# Side-chain changes in an antibody Fv against a bacterial DUF3107 protein

Burying a carboxylate strips away its water, a cost that a binder must repay with well-placed hydrogen bonds or opposite charges. This site, on a bacterial DUF3107 domain-containing protein, posed that problem repeatedly: an acidic strand and loop lay beside basic residues and small nonpolar patches.

Target sequence: MAKETEERERVVLGLKGGGGLPLKLSTADRTRLFDSLEKGDWIDLDDEDGPVRVNCSQVVYVRSESEEHRVGFGLG

Starting antibody Fv: VH: EVKLVESGGGLVQPGGSLTLSCATSGFTFSDYSMYWVRQTPEKRLEWVAYIYDDGLLTYYSDAVKGRFTISRDNAKNTLFLQMSRLKSEDTAVYYCARVRGGILEYWGQGTSVTVSS VL: DVVMTQTPLSLPVSLGDQASISCRSSQSFLSPLASLYFHWYLQKPGQSPKLLIYKVSNRASGVPDRFSGSGSGTDFTLKISRVEAEDLGVYFCSQKPNRYLTTFGGGTKLEIK

Predicted starting complex, target first:
Amino acid sequence: MAKETEERERVVLGLKGGGGLPLKLSTADRTRLFDSLEKGDWIDLDDEDGPVRVNCSQVVYVRSESEEHRVGFGLG
Amino acid sequence: EVKLVESGGGLVQPGGSLTLSCATSGFTFSDYSMYWVRQTPEKRLEWVAYIYDDGLLTYYSDAVKGRFTISRDNAKNTLFLQMSRLKSEDTAVYYCARVRGGILEYWGQGTSVTVSS
Amino acid sequence: DVVMTQTPLSLPVSLGDQASISCRSSQSFLSPLASLYFHWYLQKPGQSPKLLIYKVSNRASGVPDRFSGSGSGTDFTLKISRVEAEDLGVYFCSQKPNRYLTTFGGGTKLEIK
């Protein structure tokens, strides 16, 4: 069920100390990420480009970039 | 049909510079991260550089860091590799590749770079 | 750094033989997902590499079922149940320790003896 066929959505992880890490994650991994953020645990994510291990205690915000495709009034 | 076509290779003296291009078609280029991978005369495959879909995040192998620059023009569906201070060890066939799901699913035909005095 | 060791470097076979190629990674990754970023590529003569097996055991589109991949941790195997002439070429394993780096094995040349 790999999910290379499942559409992924963009998120940016705001990191403690500055900077953002852009990711493209499946719905399942986004759900797991939000659960892990509440606990501050380590999580392993299957990003579009490869594996990412994140210490969720070091994430200060998460921003969805799916809204970028809706910028302005010409959302298509 | 996904299509990747590298160009710009050639014979260059040590210390010289060269810019490779990768023309893409058959997919929405701006949605994908891209790699340069090279194959040495000994036929070993080596990762060279990575660029995120918007061009703002890049990573390089230690062998080329500080000498090579990966870039992209999403309006023209083109990936680039600017190479400077070339060494004999940079002699290789250079491939561009599209990343999907952590996989290099599509590779171009390659362009040959020879660094020789 | 991750080093991928393939054995054998050259694998002479007769058509119809079974073939087995091993690949060992020098590192075990901390993530249970890390072993899943293990892939096989085939480079036929005069061609660029093409994806053969992805994520350990999944055949790429158009790859016949005589190819199978297996393994976990640091040890991975590619098997061909009945070698055909179109299978000849150089096989490369690869592993991604992170989202931007990929490493490749040294290659195994499958050739007719």
């Amino acid at each position: 069920m790999a999910k290379e066929t499942e559409e992924r959505e963009r998120v940016v992880l705001g990191l403690k100390g500055g900077g953002g890490l852009p990711l493209k994650l499946s719905t399942a991994d986004r759900t797991r990420l939000f659960d892990s953020l509440e606990k501050g645990d380590w999580i392993d994510l299957d990003d579009e480009d490869g594996p990412v291990r994140v210490n969720c205690s070091q994430v200060v915000y998460v921003r969805s970039e799916s809204e970028e495709h809706r910028v302005g009034f010409g959302l298509g | 049909e996904v299509k990747l076509v590298e160009s710009g290779g050639g014979l260059v003296q040590p210390g010289g510079s060269l810019t490779l291009s990768c023309a893409t078609s058959g997919f929405t280029f701006s949605d994908y991260s891209m790699y340069w991978v090279r194959q040495t005369p000994e036929k070993r495959l080596e990762w060279v550089a990575y660029i995120y879909d918007d061009g703002l995040l890049t990573y390089y192998s230690d062998a080329v860091k500080g000498r090579f620059t990966i870039s992209r023009d999403n309006a023209k569906n083109t990936l680039f590799l600017q190479m400077s201070r070339l060494k004999s060890e940079d002699t290789a066939v250079y491939y561009c590749a599209r990343v999907r799901g952590g996989i290099l699913e599509y590779w171009g035909q390659g362009t040959s770079v020879t660094v020789s005095s | 750094d991750v080093v991928m060791t393939q054995t054998p470097l050259s694998l002479p076979v007769s058509l119809g033989d079974q073939a087995s190629i091993s690949c060992r990674s020098s590192q075990s990754f901390l993530s249970p997902l890390a072993s899943l970023y293990f892939h096989w590529y085939l480079q036929k003569p005069g061609q660029s590499p093409k994806l053969l097996i992805y994520k350990v055991s999944n055949r790429a589109s158009g790859v016949p079922d005589r190819f199978s991949g297996s393994g976990s941790g640091t040890d991975f195997t590619l098997k061909i149940s009945r070698v055909e002439a179109e299978d000849l070429g150089v096989y490369f394993c690869s592993q991604k320790p992170n989202r931007y780096l990929t490493t490749f094995g040294g290659g195994t040349k499958l050739e007719i003896k």

HC and LC denote the binder's heavy and light chains, each numbered sequentially; residues without a chain label belong to the target. All structures and binding outcomes were computational estimates, and none was measured. Each candidate was built from and compared with the current lead, initially the starting Fv.

## 1. HC p.Asp31Pro + p.Tyr52Glu

Together, these changes decreased the binder's predicted affinity. The HC Asp31 backbone in CDR-H1 had hydrogen-bonded to Lys24, and HC Tyr52 in CDR-H2 had rested against Pro22. The candidate could not be placed reliably on the target, so its contacts and the effect of each change remained unknown.

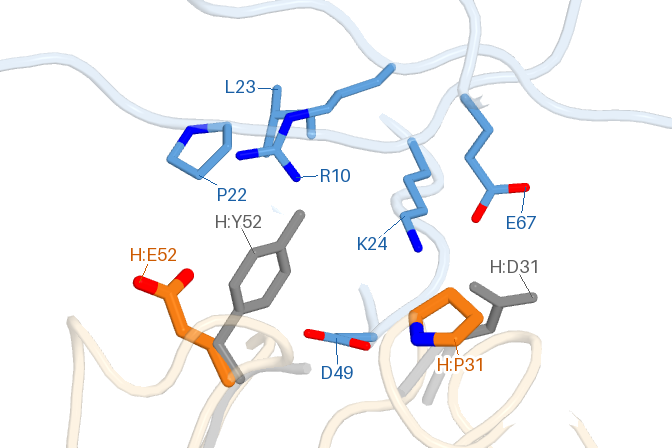
HC p.Asp31Pro + p.Tyr52Glu near Pro22 and Lys24, with old side chains in gray, new ones in orange and target residues in blue. In every panel, a dashed line is a polar contact in that particular model; the discussion ignores those that don't recur across predictions.

## 2. LC p.Ser31Asp

In this variant, modelled binding was about as strong as in the current lead. The CDR-L1 serine's hydrogen bond to Asp44 gave way to a close approach of like charges. That bond therefore seemed dispensable, but the change was not retained.

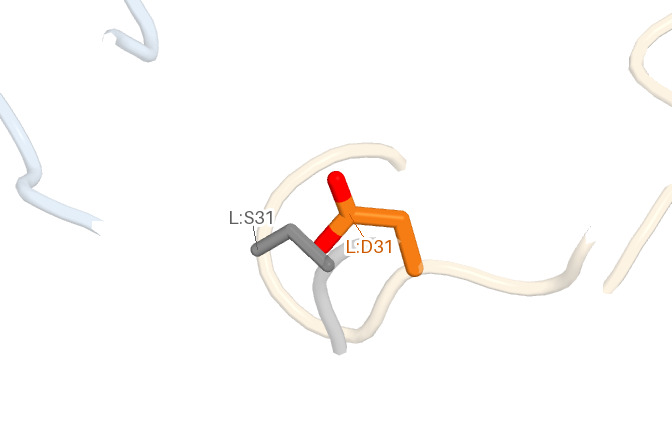
LC p.Ser31Asp, with the old binder overlaid on the new pose and no target residue near enough to draw.

## 3. LC p.Tyr37Asn

This candidate was annotated as probably a worse binder. LC Tyr37 in CDR-L1 had hydrogen-bonded to Asp46 and covered Gly50 and Pro51. Asparagine, though polar, was apparently too short and kept only Pro51; LC Arg99 also lost contact with Val52.

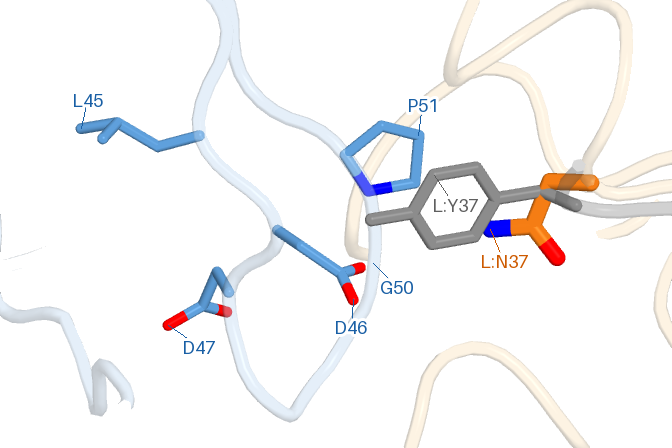
LC p.Tyr37Asn beside Asp46, Gly50 and Pro51.

## 4. HC p.Val99Leu

On assessment, this candidate was predicted to outperform the current lead, and it took over that role. Both side chains lay against Asp49 from CDR-H3. The longer leucine may have fitted more snugly, although no new contact confirmed this.

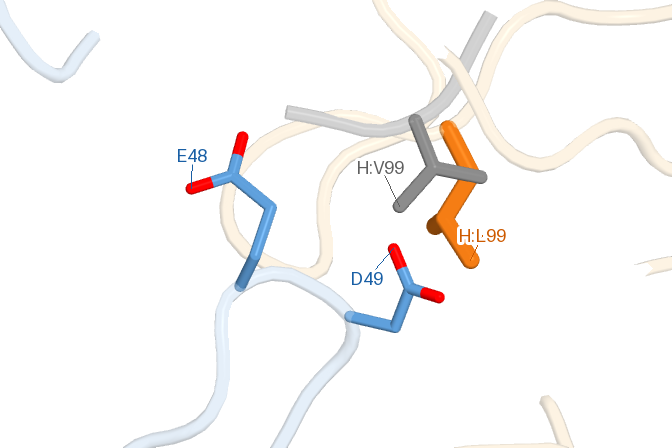
HC p.Val99Leu beside Glu48 and Asp49.

## 5. LC p.Pro97Leu

This change amounted to a predicted downgrade in binding. Either residue at this CDR-L3 position only grazed Pro51. Elsewhere, LC Lys96 gained contacts with the Asp49 backbone and Gly50, while HC Leu57 lost Pro22. These mixed shifts gave no clear explanation, though proline may have helped shape the loop.

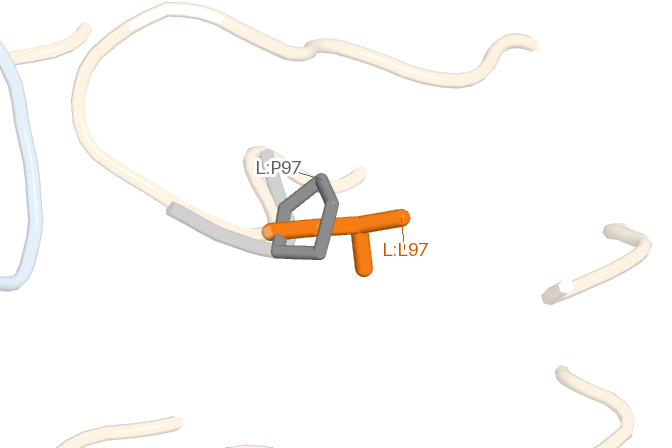
LC p.Pro97Leu, with no target residue near enough to draw.

## 6. LC p.Leu33Ala

The predicted call for this change was reduced binding. The CDR-L1 leucine had lain along Asp44, Leu45 and Asp46, whereas alanine made no lasting contact. Even this acidic strand appeared to reward a bulky nonpolar partner.

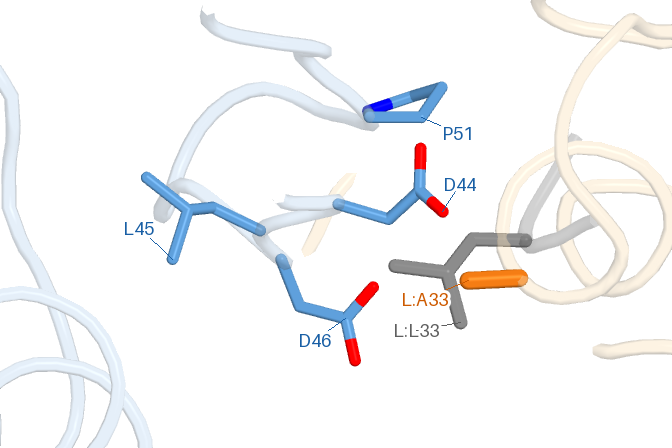
LC p.Leu33Ala beside Asp44, Leu45 and Asp46.

## 7. HC p.Tyr50Leu + p.Leu99Thr

This pair sharply decreased the binder's predicted affinity. HC Tyr50 in CDR-H2 and HC Leu99 had both pressed against Asp49, with the tyrosine also supplying a hydrogen bond. No trustworthy pose emerged. Disrupting the pocket around Asp49 was a plausible cause, but neither change was tested alone.

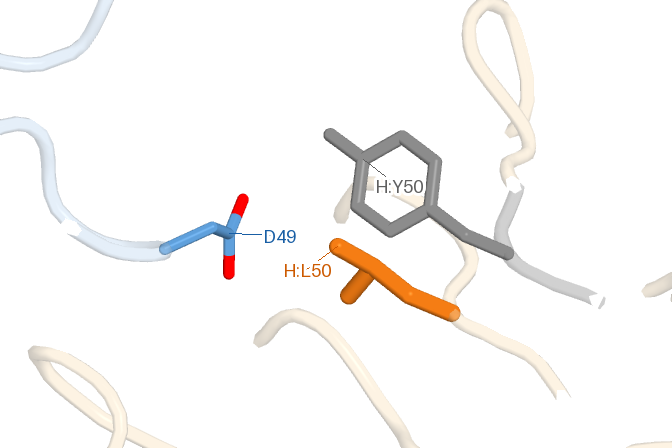
HC p.Tyr50Leu beside Asp49.

## 8. HC p.Asp31Glu

In this variant, computed binding roughly matched that of the current lead, which stayed in place. The hydrogen bond to Lys24 persisted. Because it came from the binder's backbone, a longer acidic side chain presumably mattered little.

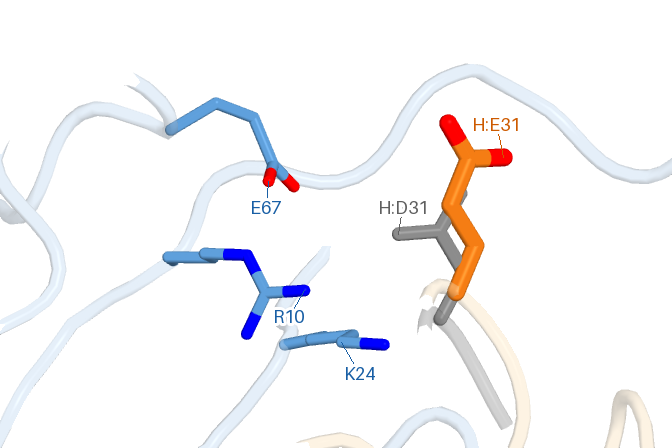
HC p.Asp31Glu near Arg10, Lys24 and Glu67.

## 9. LC p.Ser31Gln + p.Tyr37Ala

This candidate was judged likely to be a worse binder. LC Gln31 touched Asp44 and Arg53, as serine had, but lost the Asp44 hydrogen bond. LC Ala37 kept Pro51 while giving up Asp46 and Gly50. New polar contacts from LC Lys96 and LC Arg99 to Asp49 did not compensate. Candidates 2 and 3 pointed toward the missing tyrosine, without isolating it here.

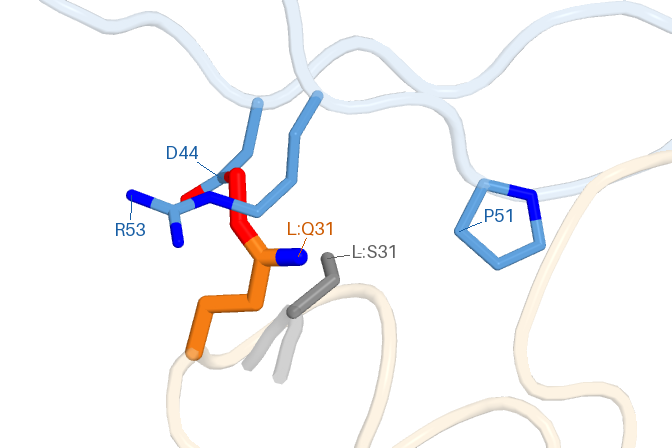
LC p.Ser31Gln near Asp44, Pro51 and Arg53.

## 10. HC p.Leu56Ile + LC p.Ala34Pro

When assessed, this candidate was predicted to perform like the current lead and was not adopted. Neither leucine nor isoleucine at HC position 56 in CDR-H2 engaged the target consistently. In CDR-L1, LC Pro34 settled against Pro51, which alanine had only brushed, without evident benefit.

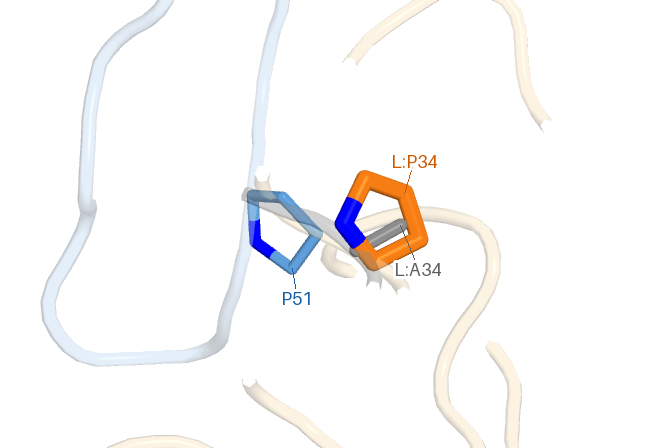
LC p.Ala34Pro beside Pro51.

## 11. HC p.Leu56Arg + LC p.Leu33Phe

The pair represented a predicted upgrade in binding and was carried into the current lead. Where leucine had been idle, HC Arg56 reached Pro22 and formed a salt bridge with Glu65. It also approached the like-charged Arg63, as HC Asp54 did Glu65. LC Phe33 preserved leucine's contacts with Asp44, Leu45 and Asp46. Either the salt bridge or the broader aromatic surface could have contributed.

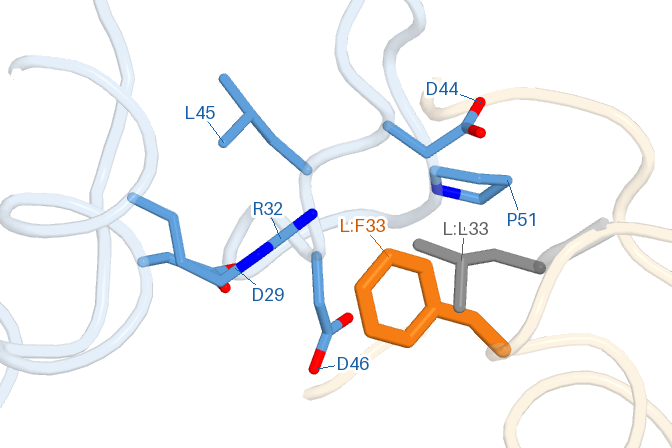
LC p.Leu33Phe beside Asp44, Leu45, Asp46 and Pro51.

## 12. HC p.Gly101His + LC p.Arg99Ile

Here the prediction was for reduced binding. HC His101 in CDR-H3 kept glycine's backbone pairing with Glu48 and added hydrogen bonds and packing there. LC Ile99 in CDR-L3 kept the backbone pairing with Pro51 and touched Asp47 and Gly50. However, it lost arginine's salt bridge to Asp47, hydrogen bond to the Pro22 backbone, and contacts with Asp49 and Val52. Those losses may have outweighed the gains, which included an LC Lys96 bond to the Asp49 backbone, but the changes were not separated.

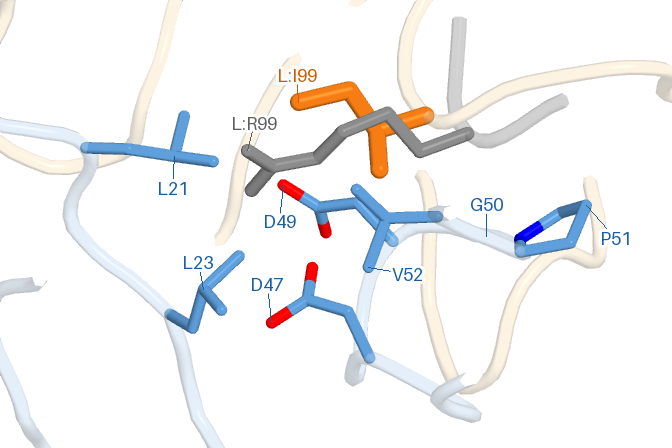
LC p.Arg99Ile among Asp47, Asp49, Gly50, Pro51 and Val52.

## 13. LC p.Arg99Lys

This change did not appreciably alter the binder's predicted affinity, and arginine was retained. Lysine reproduced the Asp47 salt bridge, the backbone bonds to Pro22 and Pro51, and the packing, which extended to Leu23. A long, positive side chain thus seemed sufficient.

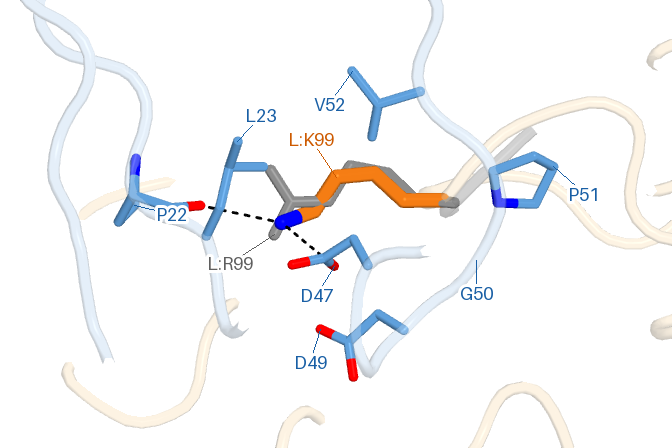
LC p.Arg99Lys among Pro22, Leu23, Asp47 and Val52.

## 14. LC p.Tyr37Trp

In this variant, modelled binding was weaker than in the current lead. Tryptophan covered Asp46, Gly50 and Pro51 but did not hydrogen-bond to Asp46, and LC Phe33 lost Leu45. Aromatic bulk apparently could not replace the tyrosine hydroxyl.

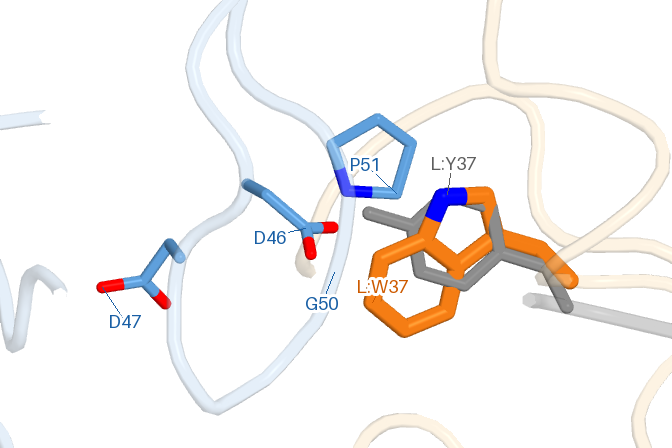
LC p.Tyr37Trp beside Asp46, Gly50 and Pro51.

## 15. HC p.Asp53Tyr

This candidate was classed as a probable worse binder. The CDR-H2 aspartate had formed salt bridges with Arg10, Lys24 and Arg70. Tyrosine leaned on the arginines and hydrogen-bonded to Glu65, while HC Asp31 lost its bond to Lys24. A neutral ring seemed a poor substitute for negative charge in this basic cluster.

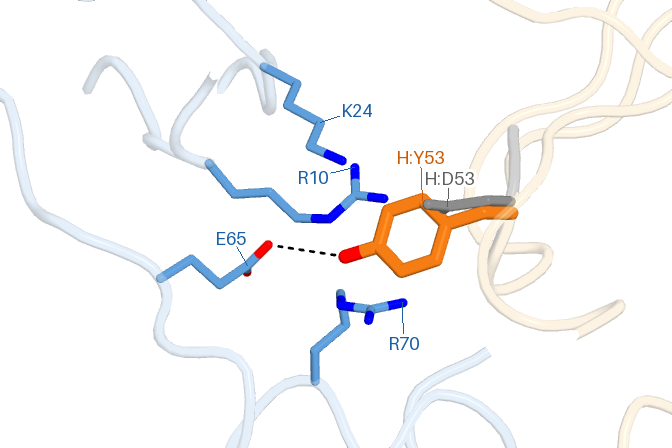
HC p.Asp53Tyr among Arg10, Lys24, Glu65 and Arg70.

## 16. LC p.Tyr37Pro

Assessment predicted that this candidate would underperform the current lead. Proline made no persistent contact, forfeiting Asp46, Gly50 and Pro51. Like every other replacement tried here, it lacked the hydrogen bond to Asp46.

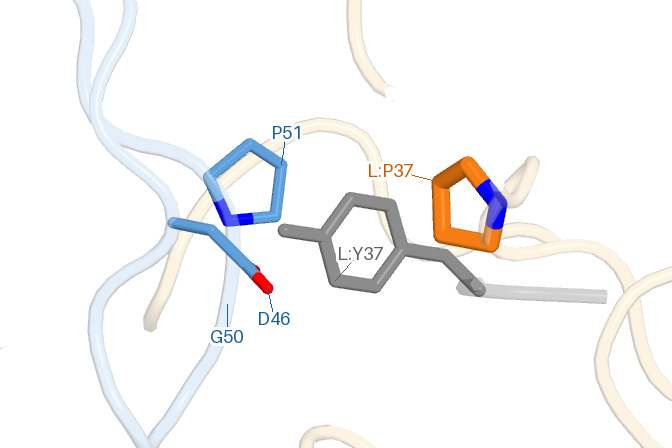
LC p.Tyr37Pro near Asp46, Gly50 and Pro51.

## 17. HC p.Thr58Pro

This change counted as a predicted upgrade in binding, and the candidate became the current lead. Neither residue at this CDR-H2 position made steady target contact. However, neighboring HC Leu57 gained Leu21, and HC Arg56 no longer crowded Arg63. LC Ser31 and LC Tyr37 also added packing against Pro51 and Asp46, respectively. Proline may have acted indirectly by restraining the loop.

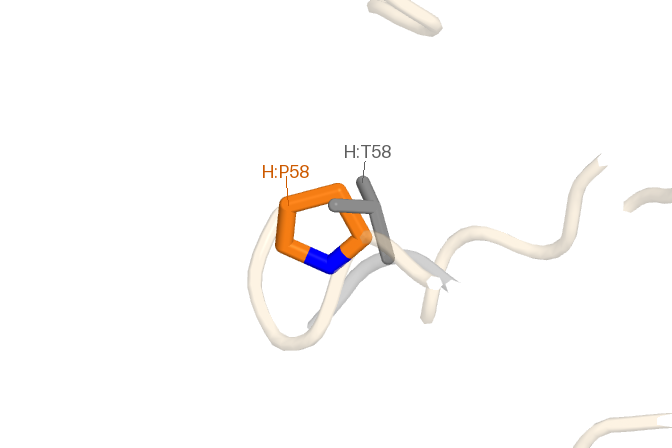
HC p.Thr58Pro, with no target residue near enough to draw.

## Final design and target preferences

Candidate 17 was the best overall, combining HC p.Leu56Arg + p.Thr58Pro + p.Val99Leu with LC p.Leu33Phe. Its interface was modelled with confidence, and its predicted binding far exceeded that of the starting Fv.

Final sequence: VH: EVKLVESGGGLVQPGGSLTLSCATSGFTFSDYSMYWVRQTPEKRLEWVAYIYDDGRLPYYSDAVKGRFTISRDNAKNTLFLQMSRLKSEDTAVYYCARLRGGILEYWGQGTSVTVSS VL: DVVMTQTPLSLPVSLGDQASISCRSSQSFLSPFASLYFHWYLQKPGQSPKLLIYKVSNRASGVPDRFSGSGSGTDFTLKISRVEAEDLGVYFCSQKPNRYLTTFGGGTKLEIK

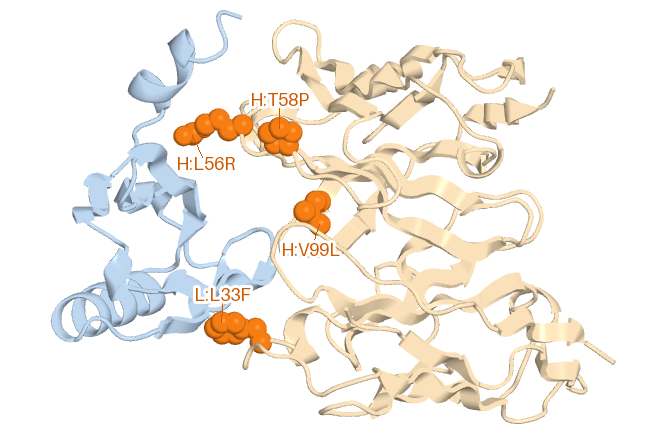
The final complex, with the target in pale blue, the binder in pale orange and side chains that differ from the start as orange spheres.

Along the acidic strand and loop, the predictions favored tyrosine at LC 37 for Asp46, arginine or lysine at LC 99 for Asp47, and a large nonpolar residue at LC 33. Asp49 was enclosed by HC Ser33, HC Tyr50 and the preferred HC Leu99, while the HC Gly101 and HC Gly102 backbones held Glu48. At the basic cluster, they favored aspartate at HC 53, with proline at HC 58 further along the loop. HC Arg56 opposite Glu65 was supported only jointly with LC Phe33.

The predictions tolerated aspartate at LC 31 and glutamate at HC 31. They argued against replacing LC Tyr37 or LC Pro97, shortening LC 33, removing the charge at HC 53, or stripping HC Tyr50 and HC Leu99 together. Overall, they favored matching the target's charges with suitable polar partners and surrounding those pairs with close nonpolar packing.